# Designing a minibinder for a Paenibacillus cell division protein

An isoleucine near the end of a strand offers two things to a partner: a backbone to pair with and a branched, oily side chain to lean on. It belongs to our target, a cell division protein from Paenibacillus.

Target sequence: MLGRNKKLRQIDTLIGQGTTIEGQIKCQSSLRIDGKFQGEIEATGNVVIGEHGIAESNIHAREVIIAGKVLGDVTTKGHLMIMSSGQLHGNYTGPSIIIHEGAVFNGESRIEKIEPLSMMQESESSTSHKNNKQAG

Starting binder: SLPTFRITQAAMRRLARREARRVGLDPADYRFKLALAEPKDGLALLTFTFEDKDGRIRPVRVYVPPDQ

In silico complex, binder last:
Amino acid sequence: MLGRNKKLRQIDTLIGQGTTIEGQIKCQSSLRIDGKFQGEIEATGNVVIGEHGIAESNIHAREVIIAGKVLGDVTTKGHLMIMSSGQLHGNYTGPSIIIHEGAVFNGESRIEKIEPLSMMQESESSTSHKNNKQAG
Amino acid sequence: SLPTFRITQAAMRRLARREARRVGLDPADYRFKLALAEPKDGLALLTFTFEDKDGRIRPVRVYVPPDQ
């Protein structure tokens, strides 16, 4: 009898050391890069750039961990973590960045909270009114 | 609107040194270990983690207003 294992563990995609790929990756799960990738990365899960990995790529993912080198912009829905061995040359946009001692971040972080548009309407007990006419 | 905060690594390092001094941490006795930046309560919450000479972890937190 098989256990009714409700595993939501998704299959990771791995680009191994010594491999070079150019193109676009659209991944419904998590992705690890230990080789070299050039292009665009779009994952619904996590992206990990290993210590030997090099991504010349814009990266959109839930979370990103950089232990290797990223040349490009990173956008996350959760955390970006740059490990002590990691380098990001490019800009970050997302709600949270963690930069370890020794990490290199050469760019600008735009820290954004993913807030519902209703924050202004649901905070009417407060006095916050200054909406800019631009969508928040 | 959505608050945004533009922060560079250099700016975070300067702020970490300033906040360590403000709370009495002697820079000669502490190592900076990491910085975390995240939104909280309409502001940016920056958490700087230091390690003292005894190996203890000392978080220091500061709120900063939104930026352009």

That isoleucine is Ile111. The binder's first strand pairs with target Ser109 and Ile111, and its second with Ile97, Ile99 and Glu101. The binder has 68 residues, so every higher number below belongs to the target.

All structures and binding outcomes here are computer predictions, judged by how a model scores the interface, and none is measured. Each trial edits the parent sequence, the best binder so far, and only an improvement replaces it.

## Trial 1

Problem: What follows from changing arginine 6 to tyrosine, on the first strand?

Solution: Predicted affinity decreases. Arg6 packs against Glu108 and forms a salt bridge with it, whereas the tyrosine variant has no reliable pose. Losing the positive charge is a plausible cause.

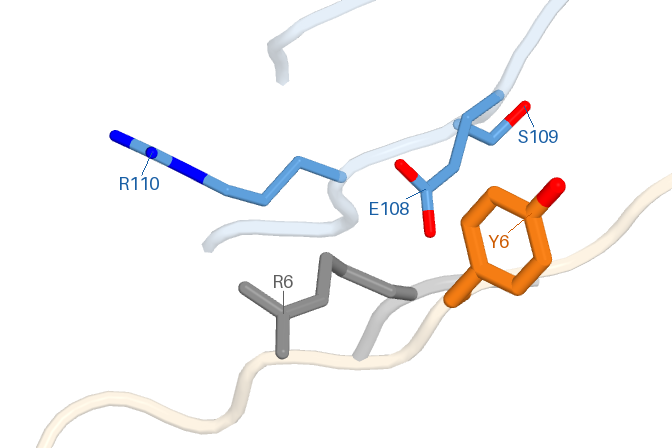
Arginine 6 to tyrosine near Glu108, Ser109 and Arg110, with the old side chain gray, the new one orange and target residues blue. Each close-up shows one of several predicted models, with close polar atoms joined by dashes; the text counts only contacts that most of the models share.

## Trial 2

Problem: Does changing leucine 2 to asparagine, in the opening loop, matter?

Solution: The edit is expected to help, and the variant becomes the parent sequence. Leu2 only grazes Lys113 and Gly136, Asn2 holds no consistent contact, and Arg6 stops packing on Glu108. The contacts do not explain the gain.

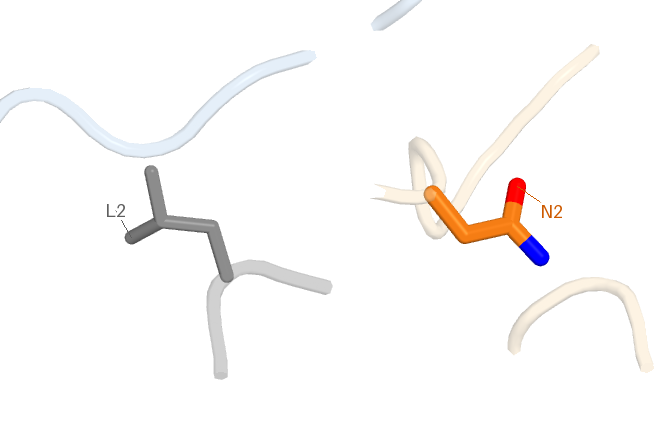
Leucine 2 to asparagine, with no target residue close enough to draw.

## Trial 3

Problem: How does phenylalanine 5 to tryptophan fare on the first strand?

Solution: Predicted affinity is about unchanged. Both residues pair with the backbone of Ile111 and pack against it, so the larger ring seems to fit without adding anything.

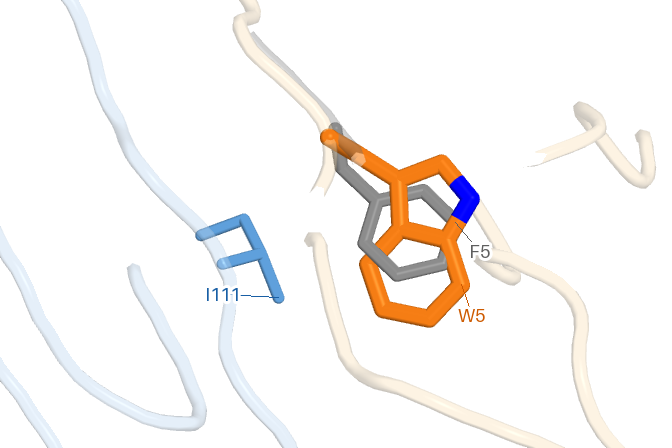
Phenylalanine 5 to tryptophan beside Ile111.

## Trial 4

Problem: What about proline 3 to arginine, in the opening loop?

Solution: The variant is inferior by the score. Pro3 has no lasting contact, while Arg3 brushes Ile111 and Lys113, and binder Arg6 now lies near Arg110. Crowded positive charges may be the cost.

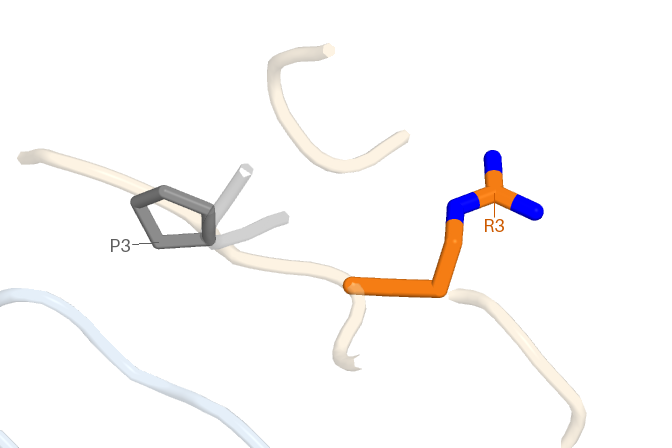
Proline 3 to arginine, with no target residue within drawing range.

## Trial 5

Problem: What happens on changing alanine 37 to glycine, on the second strand?

Solution: Predicted affinity decreases sharply. Ala37 pairs with the Ile97 backbone and packs on Ile111; with glycine, the model cannot place the binder confidently. Glycine removes the methyl group and probably loosens the strand.

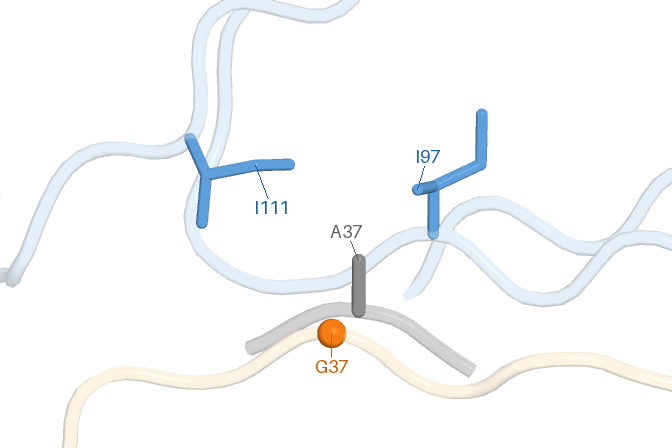
Alanine 37 to glycine near Ile97 and Ile111.

## Trial 6

Problem: How do phenylalanine 5 to tyrosine and glutamate 38 to tryptophan fare together, one on each pairing strand?

Solution: The pair is computed to be highly unfavorable. In the parent sequence, Phe5 rests on Ile111 and Glu38 skims Pro95 and Ile111. The variant has no dependable pose, and neither edit can be blamed alone.

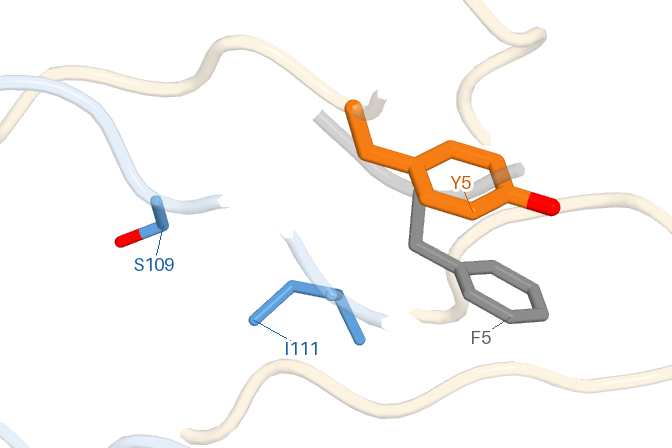
Phenylalanine 5 to tyrosine near Ser109 and Ile111.

## Trial 7

Problem: And glutamate 38 to methionine, by itself?

Solution: This is expected to hurt. Met38 only skims Pro95, Ser96 and Ile111, much as glutamate skims this patch, but the binder shifts. Arg6 trades its Glu108 salt bridge for packing, Leu34 gains Ile98, and Phe32 leaves Glu101. The rearrangement may cost more than it returns.

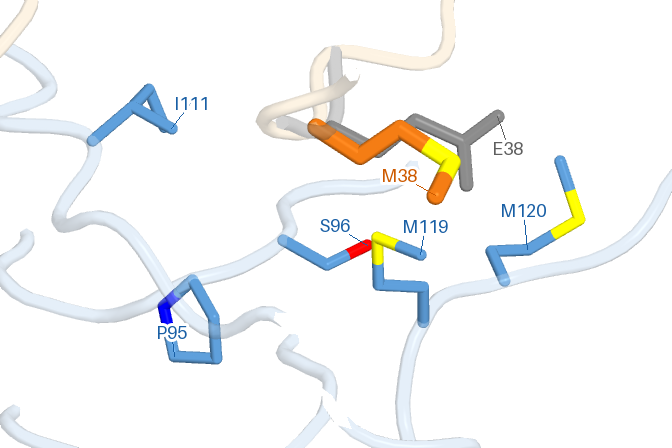
Glutamate 38 to methionine near Pro95, Ser96 and Ile111.

## Trial 8

Problem: What does alanine 35 to isoleucine do on the second strand?

Solution: Predicted affinity decreases. Ala35 forms a backbone hydrogen bond with Ile99, while the variant's placement is uncertain. Isoleucine generally suits strands, so its bulk is the likelier trouble.

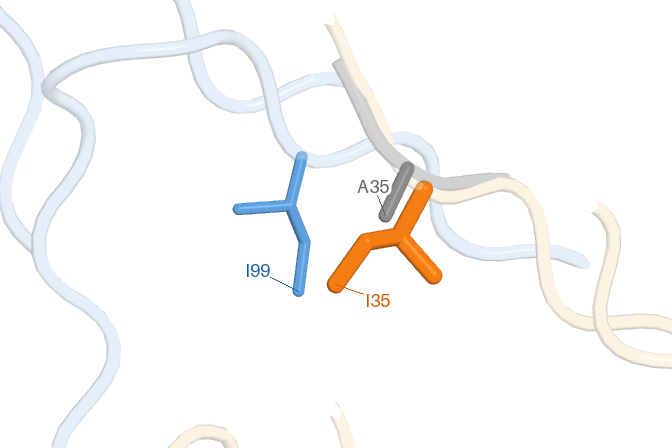
Alanine 35 to isoleucine beside Ile99.

## Trial 9

Problem: What comes of alanine 44 to leucine, on the third strand?

Solution: The variant is far superior by the score and becomes the parent sequence. Ala44 makes no stable contact, but Leu44 packs on Ile111, apparently filling a hydrophobic gap. Packing also appears between Thr4 and Glu112, Arg6 and Glu108, and Gln9 and Ile99.

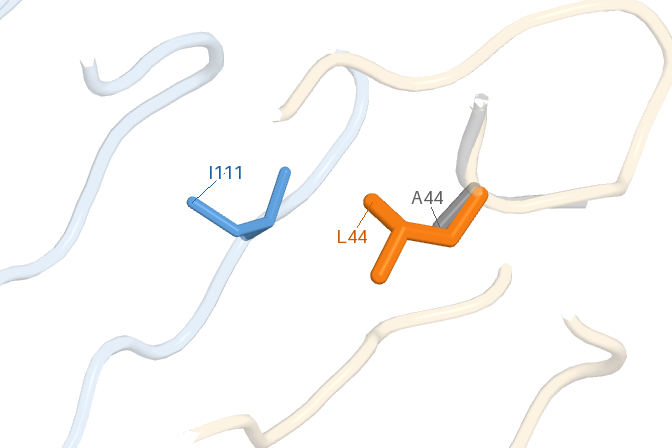
Alanine 44 to leucine beside Ile111.

## Trial 10

Problem: How does phenylalanine 32 to arginine fare on the second strand?

Solution: It is expected to hurt badly. Phe32 packs on Glu101, which Arg32 hardly reaches despite its opposite charge. Arg6, Gln9 and Pro39 lose their packing on Glu108, Ile99 and Lys113 respectively, suggesting that the ring supports the wider interface.

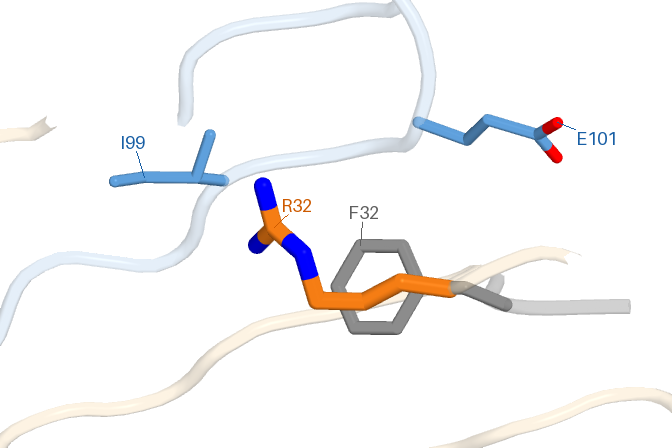
Phenylalanine 32 to arginine near Ile99 and Glu101.

## Trial 11

Problem: Back on the first strand, what about arginine 6 to lysine?

Solution: The two are about level by the score. Lysine also packs on Glu108, while Thr4 moves from Glu112 to Arg110. Taken with the tyrosine result, this suggests that either long, positive side chain serves.

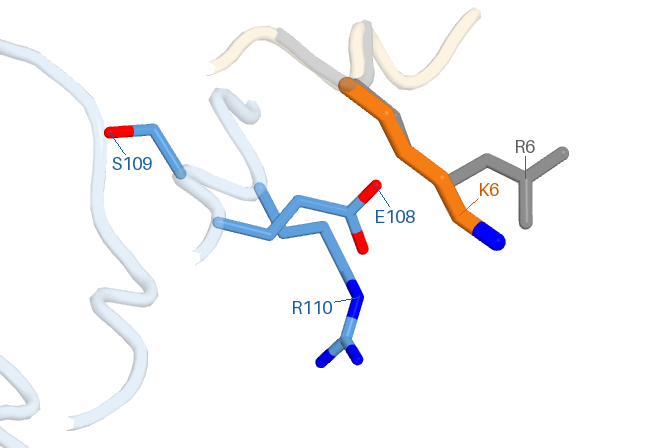
Arginine 6 to lysine near Glu108, Ser109 and Arg110.

## Trial 12

Problem: What follows from phenylalanine 32 to tryptophan with glutamate 38 to phenylalanine, both on the second strand?

Solution: Predicted affinity decreases steeply. Phe32 lies against Glu101 and Glu38 grazes Pro95, Ser96 and Ile111, but the variant yields no trustworthy pose. Either larger side chain might disturb the pairing.

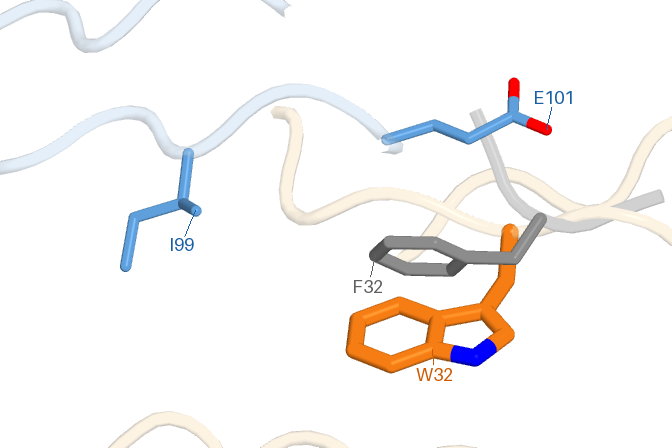
Phenylalanine 32 to tryptophan near Ile99 and Glu101.

## Trial 13

Problem: Does threonine 8 to asparagine, just before the helix, make a difference?

Solution: The edit is computed to be unfavorable. Thr8 brushes Gly107, Asn8 brushes Glu108 as well, and neighboring Gln9 loses its packing on Ile99. Threonine may position the start of the helix better.

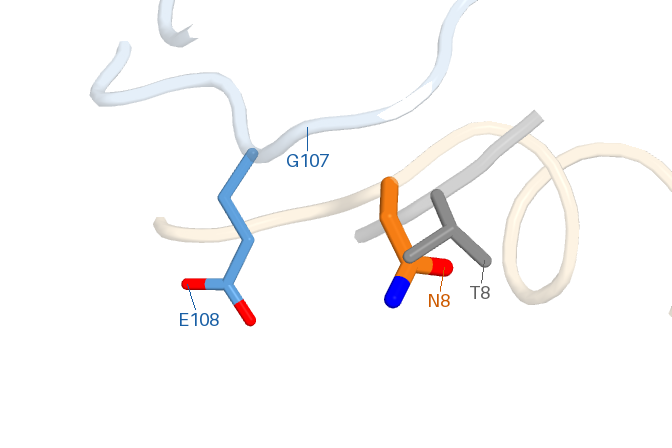
Threonine 8 to asparagine near Gly107 and Glu108.

## Trial 14

Problem: What does leucine 36 to arginine do on the second strand?

Solution: The edit is computed to be roughly neutral. Arginine keeps leucine's packing on Ile98, presumably through its hydrocarbon stem, and adds a hydrogen bond to His79. An extra bond need not bring a gain.

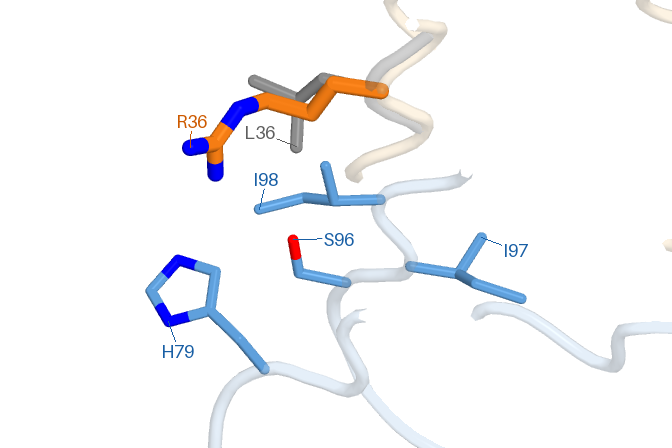
Leucine 36 to arginine near His79 and Ile98.

## Trial 15

Problem: How does leucine 44 to isoleucine, its isomer, compare?

Solution: The variant is far inferior by the score. Leu44 packs on Ile111, whereas Ile44 scarcely meets it. Ala37 gains packing there, but Arg6 and Gln9 lose theirs on Glu108 and Ile99. Like alanine, isoleucine seems to lack the reach, since it branches closer to the backbone than leucine.

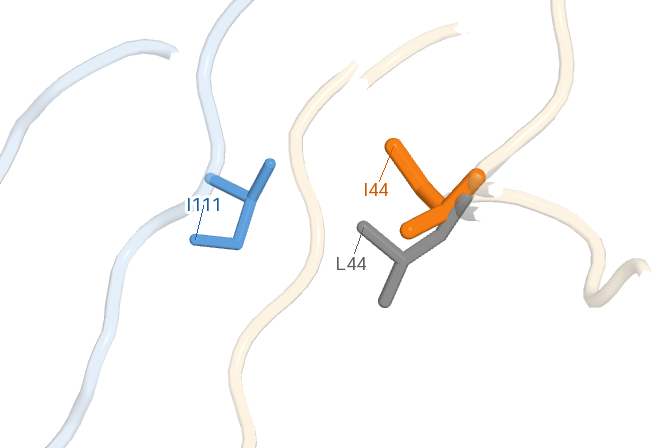
Leucine 44 to isoleucine beside Ile111.

## Trial 16

Problem: What about serine 1 to asparagine, at the binder's tip?

Solution: Predicted affinity holds about steady. Neither residue keeps a contact with the target, which fits a terminus with little part in the interface.

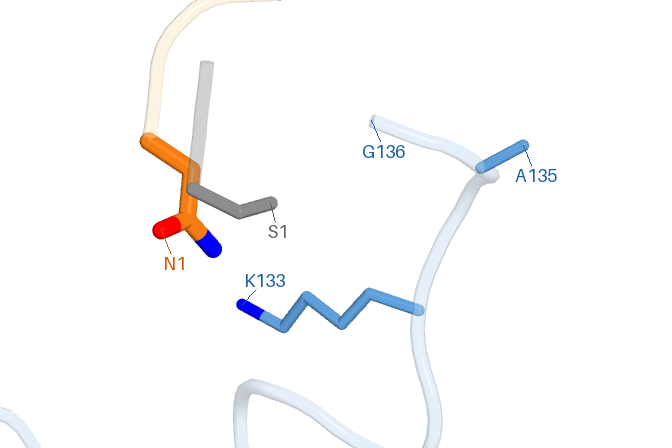
Serine 1 to asparagine with Lys133, Ala135 and Gly136.

## Trial 17

Problem: How do arginine 13 to histidine, in the helix, and lysine 33 to glutamate, on the second strand, fare together?

Solution: They are expected to hurt greatly. Arg13 grazes Ala103, and Lys33 holds Glu101 by a backbone hydrogen bond and a salt bridge; the variant cannot be placed with confidence. Repulsion between Glu33 and Glu101 is plausible, though the edits are not separated.

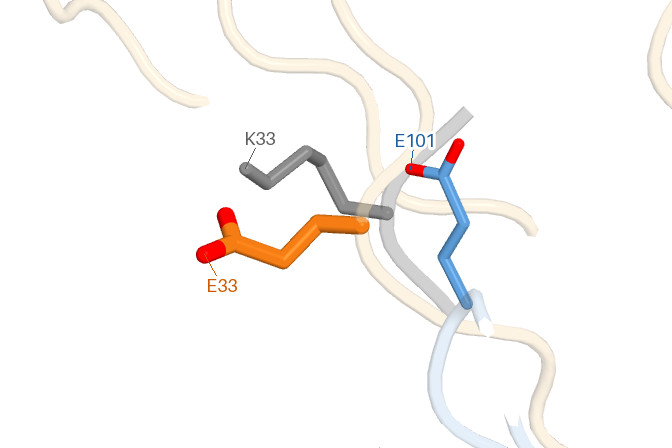
Lysine 33 to glutamate beside Glu101.

## Trial 18

Problem: What comes of lysine 33 to arginine with leucine 34 to serine, neighbors on the second strand?

Solution: Predicted affinity increases, and both edits enter the parent sequence. Arg33 keeps both bonds to Glu101, Ser34 packs on His100 as leucine does, and Thr4 loses Glu112. These contacts leave the gain unexplained, and neither edit can take the credit alone.

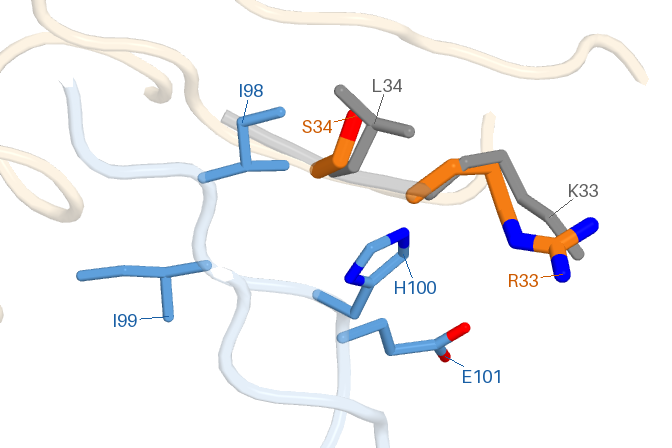
Lysine 33 to arginine and leucine 34 to serine along Ile98, Ile99, His100 and Glu101.

## What this target wants

The best design carries Asn2, Arg33, Ser34 and Leu44. It is far superior to the start by the score, and its predicted interface is confident.

Final binder: SNPTFRITQAAMRRLARREARRVGLDPADYRFRSALAEPKDGLLLLTFTFEDKDGRIRPVRVYVPPDQ

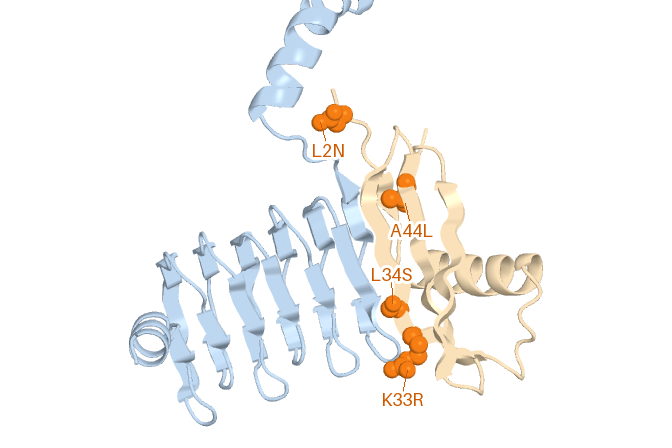
The whole final complex, with the target pale blue, the binder pale orange and side chains that differ from the start as orange spheres.

The predictions favor two paired strands: binder positions 5 and 7 against target Ile111 and Ser109, and positions 33, 35 and 37 against Glu101, Ile99 and Ile97. Around Ile111 they favor hydrophobic cover from leucine at 44, phenylalanine or tryptophan at 5, and Pro39. Around Ile99 they retain Gln9 and Met12, with Thr8 leading into the helix.

Positive side chains appear to suit position 6, facing Glu108, and position 33, facing Glu101, with phenylalanine at 32 and alanine at 35 and 37. Asn2 is also favored, and in the final model it hydrogen-bonds to the Lys113 backbone. Positions 1 and 36 tolerate the replacements tried.

The predictions argue against alanine or isoleucine at 44, glycine at 37, isoleucine at 35, arginine at 3 or 32, tyrosine at 6, asparagine at 8 and methionine at 38. Aromatic rings at 38 and a negative charge at 33 are suspect too, although they appear only alongside other edits.